The starting design is a 65-residue helical minibinder, modelled against a patch of dephospho-CoA kinase where the edge of a β-sheet lies beside a helix.

Target sequence: MLAIGITGSYASGKTFILDYLAEKGYKTFCADRCIKELYQDLSVQTQILKLLPELESFNIGKISNLIYNNDLAREKLQNFIYPLLIDKLILFKKENANSKFGFAEIPLLYEAKFDKYFDFVVTIYCSEEIRMQRAITRTSFDIEIYNKIKEIQLSQESKIAKADFAINSGVDMLDLEKQIEKLILVIARKL

Starting binder sequence: MSEAKVILVLFFGISPDDDVSDEAAERALAEFRSALEAYGLSFGRNALYRRGRELIRRRQRRRRQ

Predicted complex (target, then binder):
Amino acid sequence: MLAIGITGSYASGKTFILDYLAEKGYKTFCADRCIKELYQDLSVQTQILKLLPELESFNIGKISNLIYNNDLAREKLQNFIYPLLIDKLILFKKENANSKFGFAEIPLLYEAKFDKYFDFVVTIYCSEEIRMQRAITRTSFDIEIYNKIKEIQLSQESKIAKADFAINSGVDMLDLEKQIEKLILVIARKL
Amino acid sequence: MSEAKVILVLFFGISPDDDVSDEAAERALAEFRSALEAYGLSFGRNALYRRGRELIRRRQRRRRQ
């Protein structure tokens, strides 16, 4: 199975592209959904509360606020949660080994050094204006969190320079679909 | 071996030993890039070159074993 990593800046359209691929019948993995599922495990919750004494109780919103405002807390949580996420990614690859492709969306793919788990990496990009417009429409939008995410992530330019392929999501749906389908045709030749 | 030829080895199943001139390899890569760009899709030349070099290196190690 060719393992394809999908990354890109916050609100660049990564999840939309992953969901498009899933609708077409491709095998997909979403890191954010996987982490939310890990958070439902009481053993995981207990260990996070021990790891982060700043937390009075397990609450996803308070965890988000803590890790965006405290670099040490973020590092501790990442060092605990990323090995569990890697185990889930390896399981996803094993369970789908007979498929031609597997697509995994990982927002911090380069920052967390997940690139070694993939045969190719695709970055999704668009203008900051479009990313801000998309981010503002989210019901949970917070400008302070948005700006802190930008500080944590590699620049969009850096991701384009590191990635094997780049998809422009700042175009209409038909042109976006053409890019995705052409990418699949190109990577299929590797098989 | 040229950068272009290494990338072609990665995607087109040519052998590192094939007699392809540097000029022919650069032409083929330029056509590949143009075909992708017609859809708005781009590729990272340096990223794909690194992947092609690793593939060739692994094949050479296996031949020596």

The loop between the binder's second and third helices runs along the sheet edge, its S42 and G44 making backbone hydrogen bonds with target A166 and D164. Binder F11, F43 and L48 gather around target F165, which forms a hydrophobic surface with F120 and V186. On one flank, binder L36, Y39 and L41 rest against K182 of the target helix. On the other, binder R51 forms a salt bridge with target D164.

All structures described here, and all gains, losses and neutral effects, are computed rather than measured. Each candidate is made from the running best, initially the starting design.

## Candidate 1: L10->D

Against the running best, L10->D is predicted to give a poorer binder. L10, in the binder's first helix, lies against target K190. Aspartate could in principle pair with that lysine, yet the variant has no reliable bound pose. Lysine also presents a long hydrocarbon stem, and a short, charged side chain probably covers it less well than leucine does. L10 stays.

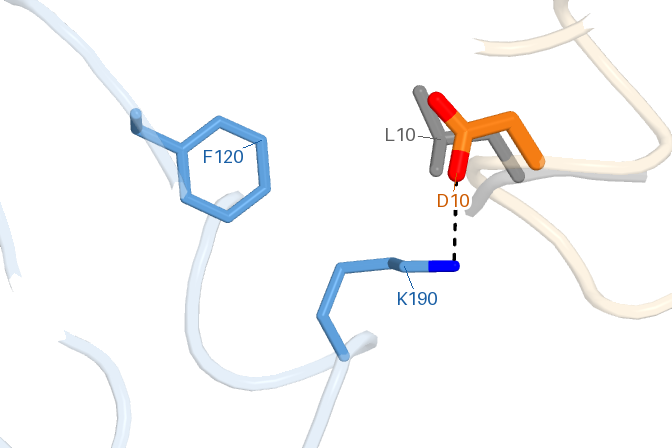
L10->D beside target F120 and K190, with the old side chain in gray, the new one in orange and target residues in blue. Here and below, any dashes link polar atoms that lie close in one sampled model; the text follows the consensus of the predictions, so the two can differ.

## Candidate 2: G44->L + L48->Q

With G44->L + L48->Q introduced, predicted affinity falls sharply. Binder G44 bonds to the backbone of target D164, while L48, in the third helix, covers target F120, D164 and F165. The variant cannot be placed with confidence. Leucine may crowd the loop, and glutamine may bury a polar amide against aromatic rings, but the effects cannot be separated. Neither substitution is kept.

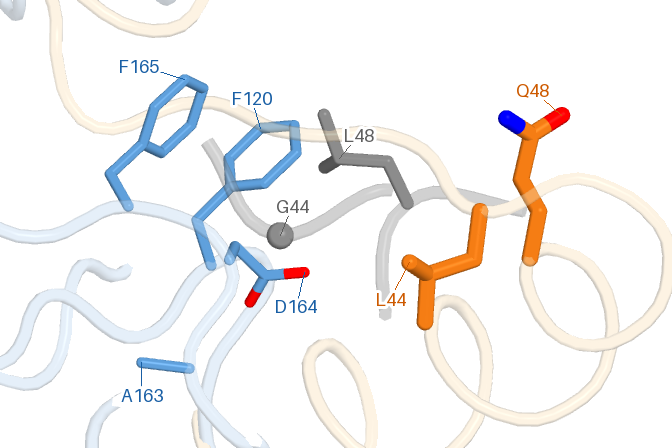
G44->L + L48->Q laid onto the running best's pose, with target F120, A163, D164 and F165.

## Candidate 3: F11->Y + L36->E

The binder is altered by F11->Y + L36->E, and its modelled grip loosens greatly. F11, in the first helix, nestles among target F120, F165 and V186, and L36, in the second, leans on target K182. No convincing pose remains. Tyrosine may bring an unsatisfied hydroxyl into a nonpolar site, while glutamate gives up hydrophobic surface for an uncertain charge pair. Either could be responsible, and both are dropped.

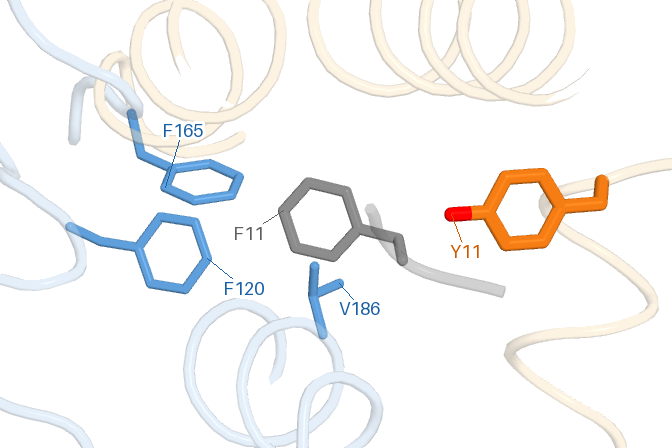
F11->Y laid onto the running best's pose, among target F120, F165 and V186.

## Candidate 4: R51->Q

R51->Q is predicted to leave the binder poorer than the running best. From the third helix, R51 hydrogen-bonds to the backbone of target D119, lies against F120 and pairs with the charge of D164. Glutamine can donate hydrogen bonds, but it is shorter and neutral. Although the variant's placement is uncertain, the loss suggests that arginine's reach and charge matter. R51 is retained.

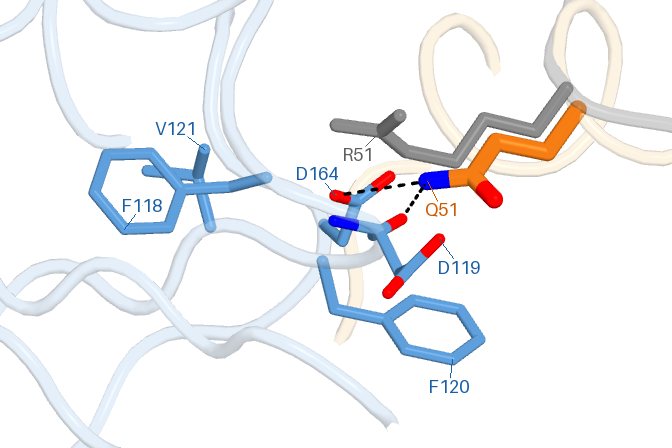
R51->Q with target F118, D119, F120, V121 and D164.

## Candidate 5: Y39->F + L48->A

With Y39->F + L48->A, computed affinity drops steeply. Y39, in the binder's second helix, rests on target K178 and K182, and phenylalanine keeps its ring while removing the hydroxyl. Alanine removes most of the side chain with which L48 covers target F120 and F165. That is the larger chemical change, but with paired substitutions and no dependable pose, the loss cannot be assigned. Both are set aside.

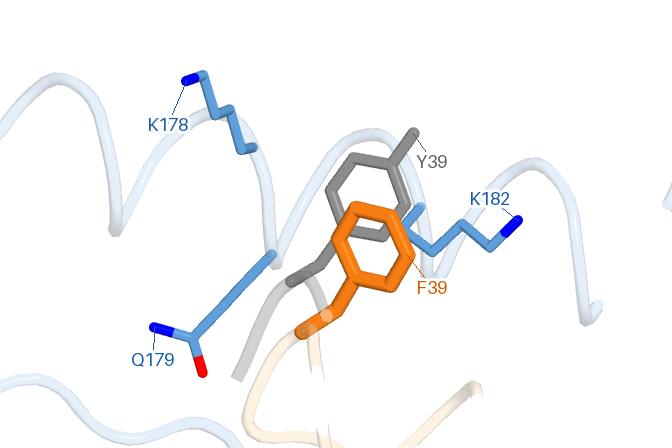
Y39->F beside target K178, Q179 and K182.

## Candidate 6: L41->A + R51->F

After L41->A + R51->F, the binder's predicted hold is much looser. L41 reaches from the binder loop to target K182 and L183, a gap alanine is probably too short to fill. Phenylalanine can reproduce neither R51's salt bridge to target D164 nor its hydrogen bond to D119. Both flanks may therefore suffer, though no trustworthy pose shows how. The running best stands.

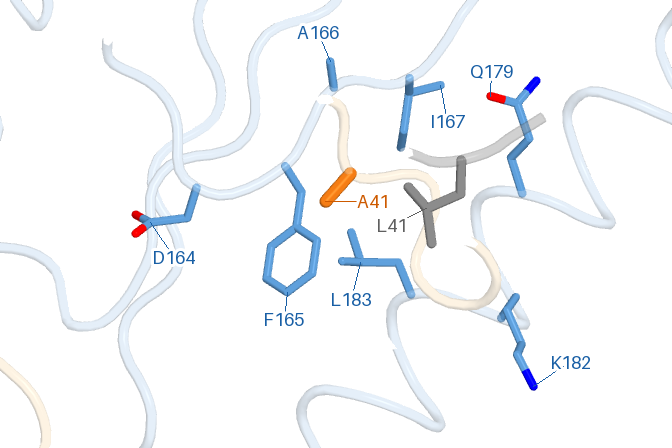
L41->A laid onto the running best's pose, near target F165, K182 and L183.

## Candidate 7: L10->Y + R50->Y

Against the running best, L10->Y + R50->Y is predicted to leave binding about the same. Binder Y10 keeps the contact with target K190, adds a backbone hydrogen bond to it and reaches F120. Binder R50, in the third helix, only grazes target K162, and Y50 finds no lasting partner.

Elsewhere, binder F11 and F12 gain contact with target R189, while binder L48 loses target F120 and F165. These shifts may offset one another, and the pair is not carried forward.

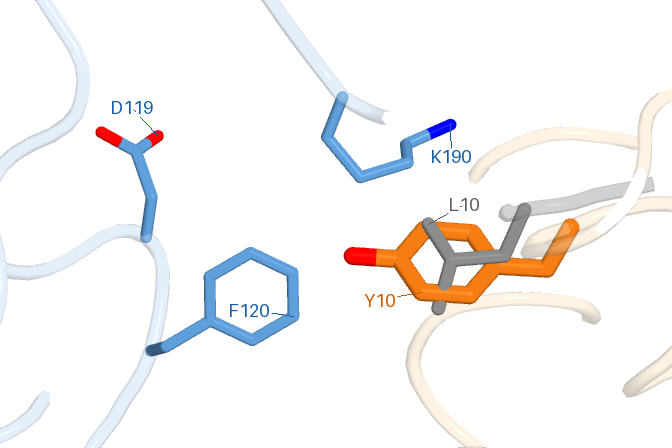
L10->Y with target D119, F120 and K190.

## Candidate 8: A47->E

With A47->E introduced, expected affinity falls a long way. A47, in the binder's third helix, sits directly against target D164. Glutamate would bring both bulk and negative charge next to that carboxylate. Crowding and repulsion are plausible causes, though the variant has no well-defined pose to confirm them. Alanine stays.

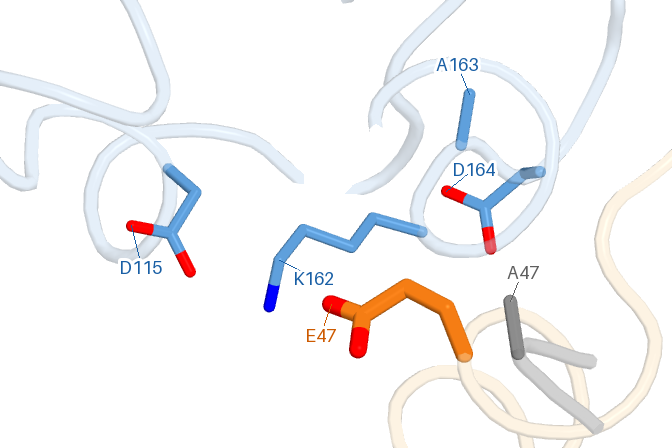
A47->E near target D115, K162, A163 and D164.

## Candidate 9: G44->A + R51->M

The binder takes on G44->A + R51->M, and its computed grip weakens greatly. Both original residues engage target D164, G44 through the backbone and R51 through its side chain. Methionine is long but uncharged, so the salt bridge cannot survive. With the pose unresolved, the effect of the added methyl at binder position 44 remains unknown. Neither substitution is adopted.

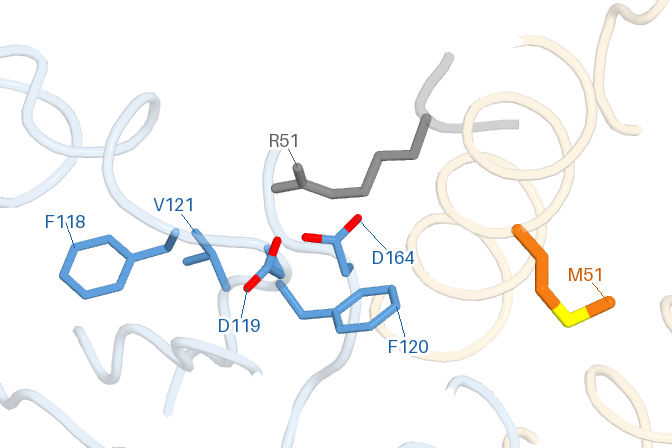
R51->M laid onto the running best's pose, with target F118, D119, F120, V121 and D164.

## Candidate 10: A47->P + L48->F

A47->P + L48->F is predicted to make a far poorer binder than the running best. Both positions face target D164, and binder L48 also meets target F120 and F165. Proline removes a backbone NH and constrains the helix, while phenylalanine, though hydrophobic, may be too broad for leucine's place. No credible pose distinguishes these explanations, and the pair is discarded.

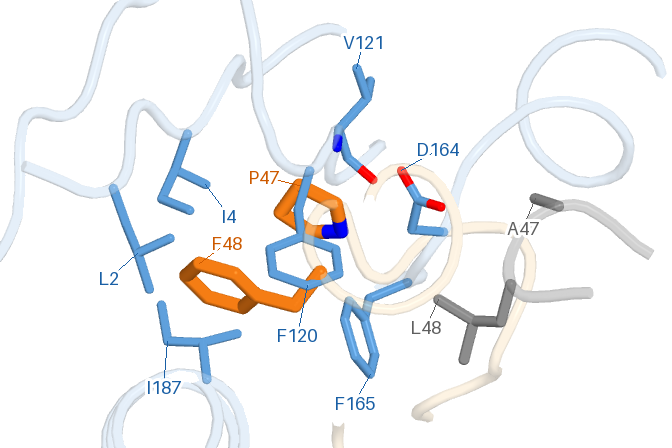
A47->P + L48->F laid onto the running best's pose, with target residues including F120, D164 and F165.

## Candidate 11: G44->Q

With G44->Q, predicted affinity falls. The backbone bond to target D164 holds binder G44 close to the sheet edge. The variant's position is uncertain, but a side chain as long as glutamine's may be hard to accommodate without disturbing that bond. The running best is unchanged.

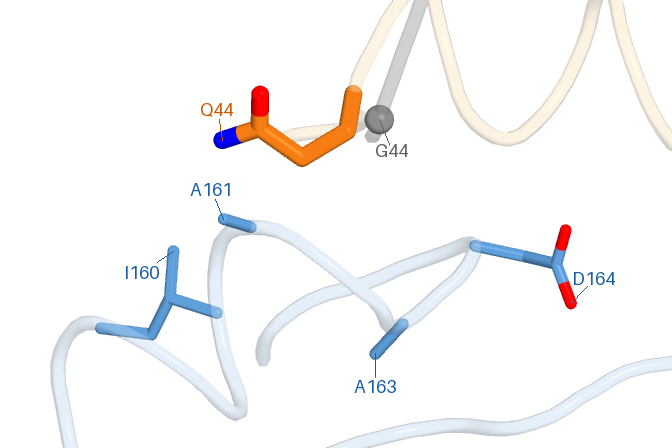
G44->Q beside target I160, A161, A163 and D164.

## Candidate 12: S42->D

The binder is altered by S42->D, which greatly loosens its modelled grip. Binder S42 bonds to target A166 through backbone atoms that aspartate also has, so this contact does not explain the loss, and the variant offers no reliable pose. Aspartate may favor a different loop shape or be costly to strip of water. Serine stays.

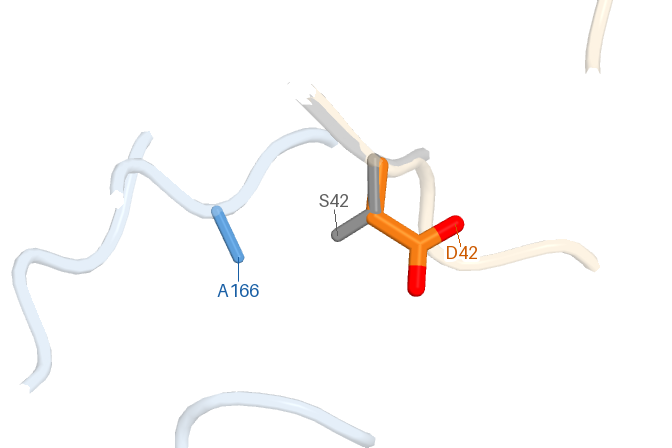
S42->D opposite target A166.

## Candidate 13: A47->S

Against the running best, A47->S leaves predicted binding essentially unchanged. Serine preserves alanine's contact with target D164 and adds hydrogen bonds to that residue and to the backbone of target K162. These bonds may only repay the hydroxyl's lost interactions with water. A small polar side chain appears to be tolerated here, but the substitution is not carried forward.

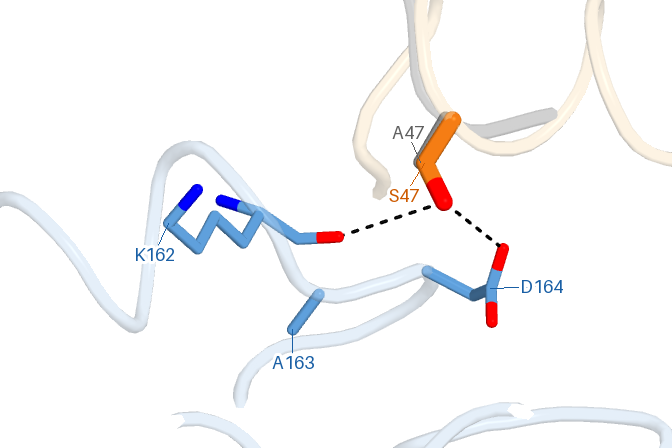
A47->S with target K162, A163 and D164.

## Candidate 14: L48->P

With L48->P introduced, computed affinity falls sharply, and no dependable pose is found. Proline is unlikely to cover target F120 and F165 as leucine does, and it may also distort the binder's third helix. The loss belongs to this position alone, but it could reflect folding as much as contact. L48 is retained.

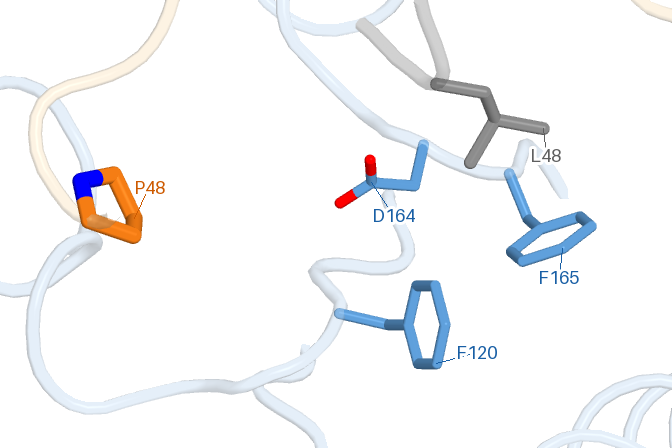
L48->P laid onto the running best's pose, against target F120, D164 and F165.

## Candidate 15: G44->S

The binder receives G44->S, and its predicted grip tightens greatly. Serine keeps glycine's backbone bond with target D164 and adds a hydrogen bond to the backbone of target A161. Nearby, binder L41 gains contact with target F165.

Serine seems small enough to fit where glutamine fares poorly, and its hydroxyl probably helps fasten the loop. The leucine and alanine tried here in pairs have no such group. This candidate becomes the running best.

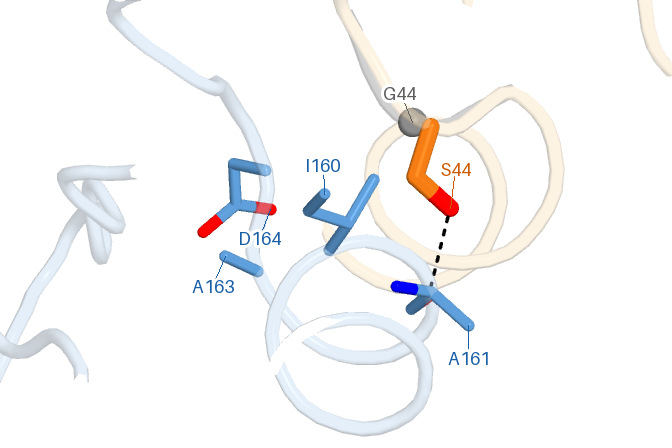
G44->S beside target I160, A161, A163 and D164.

## Candidate 16: A35->E + E54->A

Against the running best, which now carries S44, A35->E + E54->A is predicted to give a better binder. A35, in the second helix, has no persistent partner, whereas E35 lies along target K182 and forms a salt bridge with it. Binder position 54, in the third helix, makes no lasting target contact in either form. Binder L36 gains contact with target F165 as binder L41 loses it.

The salt bridge is a plausible contributor, but alanine could also stabilize the third helix, and neither substitution is tested alone. Both are kept.

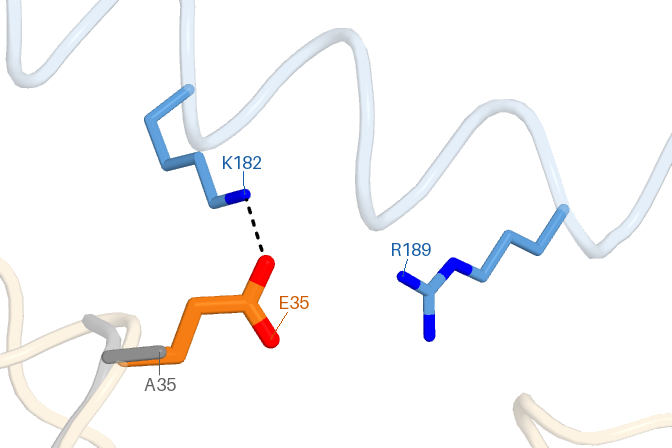
A35->E with target K182 and R189.

## The overall best and what the target favors

The best design carries A35->E + G44->S + E54->A. It has a confidently modelled interface and is predicted to bind far better than the starting design.

Final binder sequence: MSEAKVILVLFFGISPDDDVSDEAAERALAEFRSELEAYGLSFSRNALYRRGRALIRRRQRRRRQ

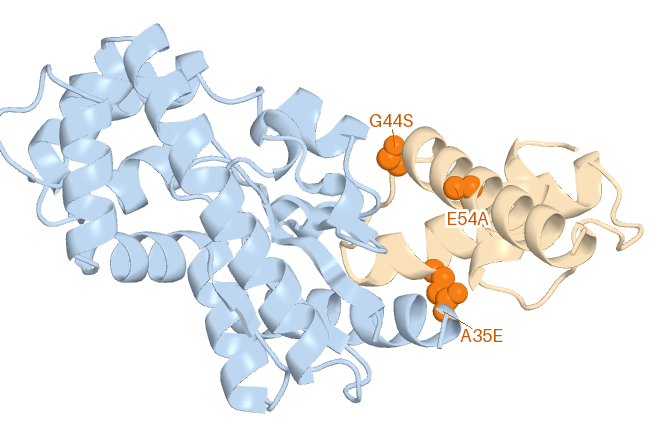
The whole final complex, with the target in pale blue, the binder in pale orange and the substituted side chains E35, S44 and A54 as orange spheres.

The predictions favor a binder loop that pairs its backbone with target D164 and A166. Serine at binder position 44, reaching the backbone of target A161, gives the clearest single gain. Glutamine there and aspartate in place of S42 are disfavored.

Around that loop, the favored design covers target F120, F165, L183 and V186 with the hydrophobic binder residues F11, F32, L36, L41, F43 and L48. Every candidate replacing L48 fares far worse, although most carry another substitution. The evidence for F11, L36 and L41 comes only from pairs, and F32 and F43 are untested.

Near target D164, the predictions favor arginine at binder position 51 and a small residue, alanine or serine, at 47. They argue against glutamate at 47, neutral replacements for R51, and proline in this stretch of helix.

Along the target helix, the favored design sets binder Y39 against target K178 and K182, and binder E35 against K182, with E35's benefit seen only alongside A54. A nearby lysine does not always call for an acid, however: opposite target K190, the predictions favor a larger, uncharged side chain such as leucine over aspartate at binder position 10.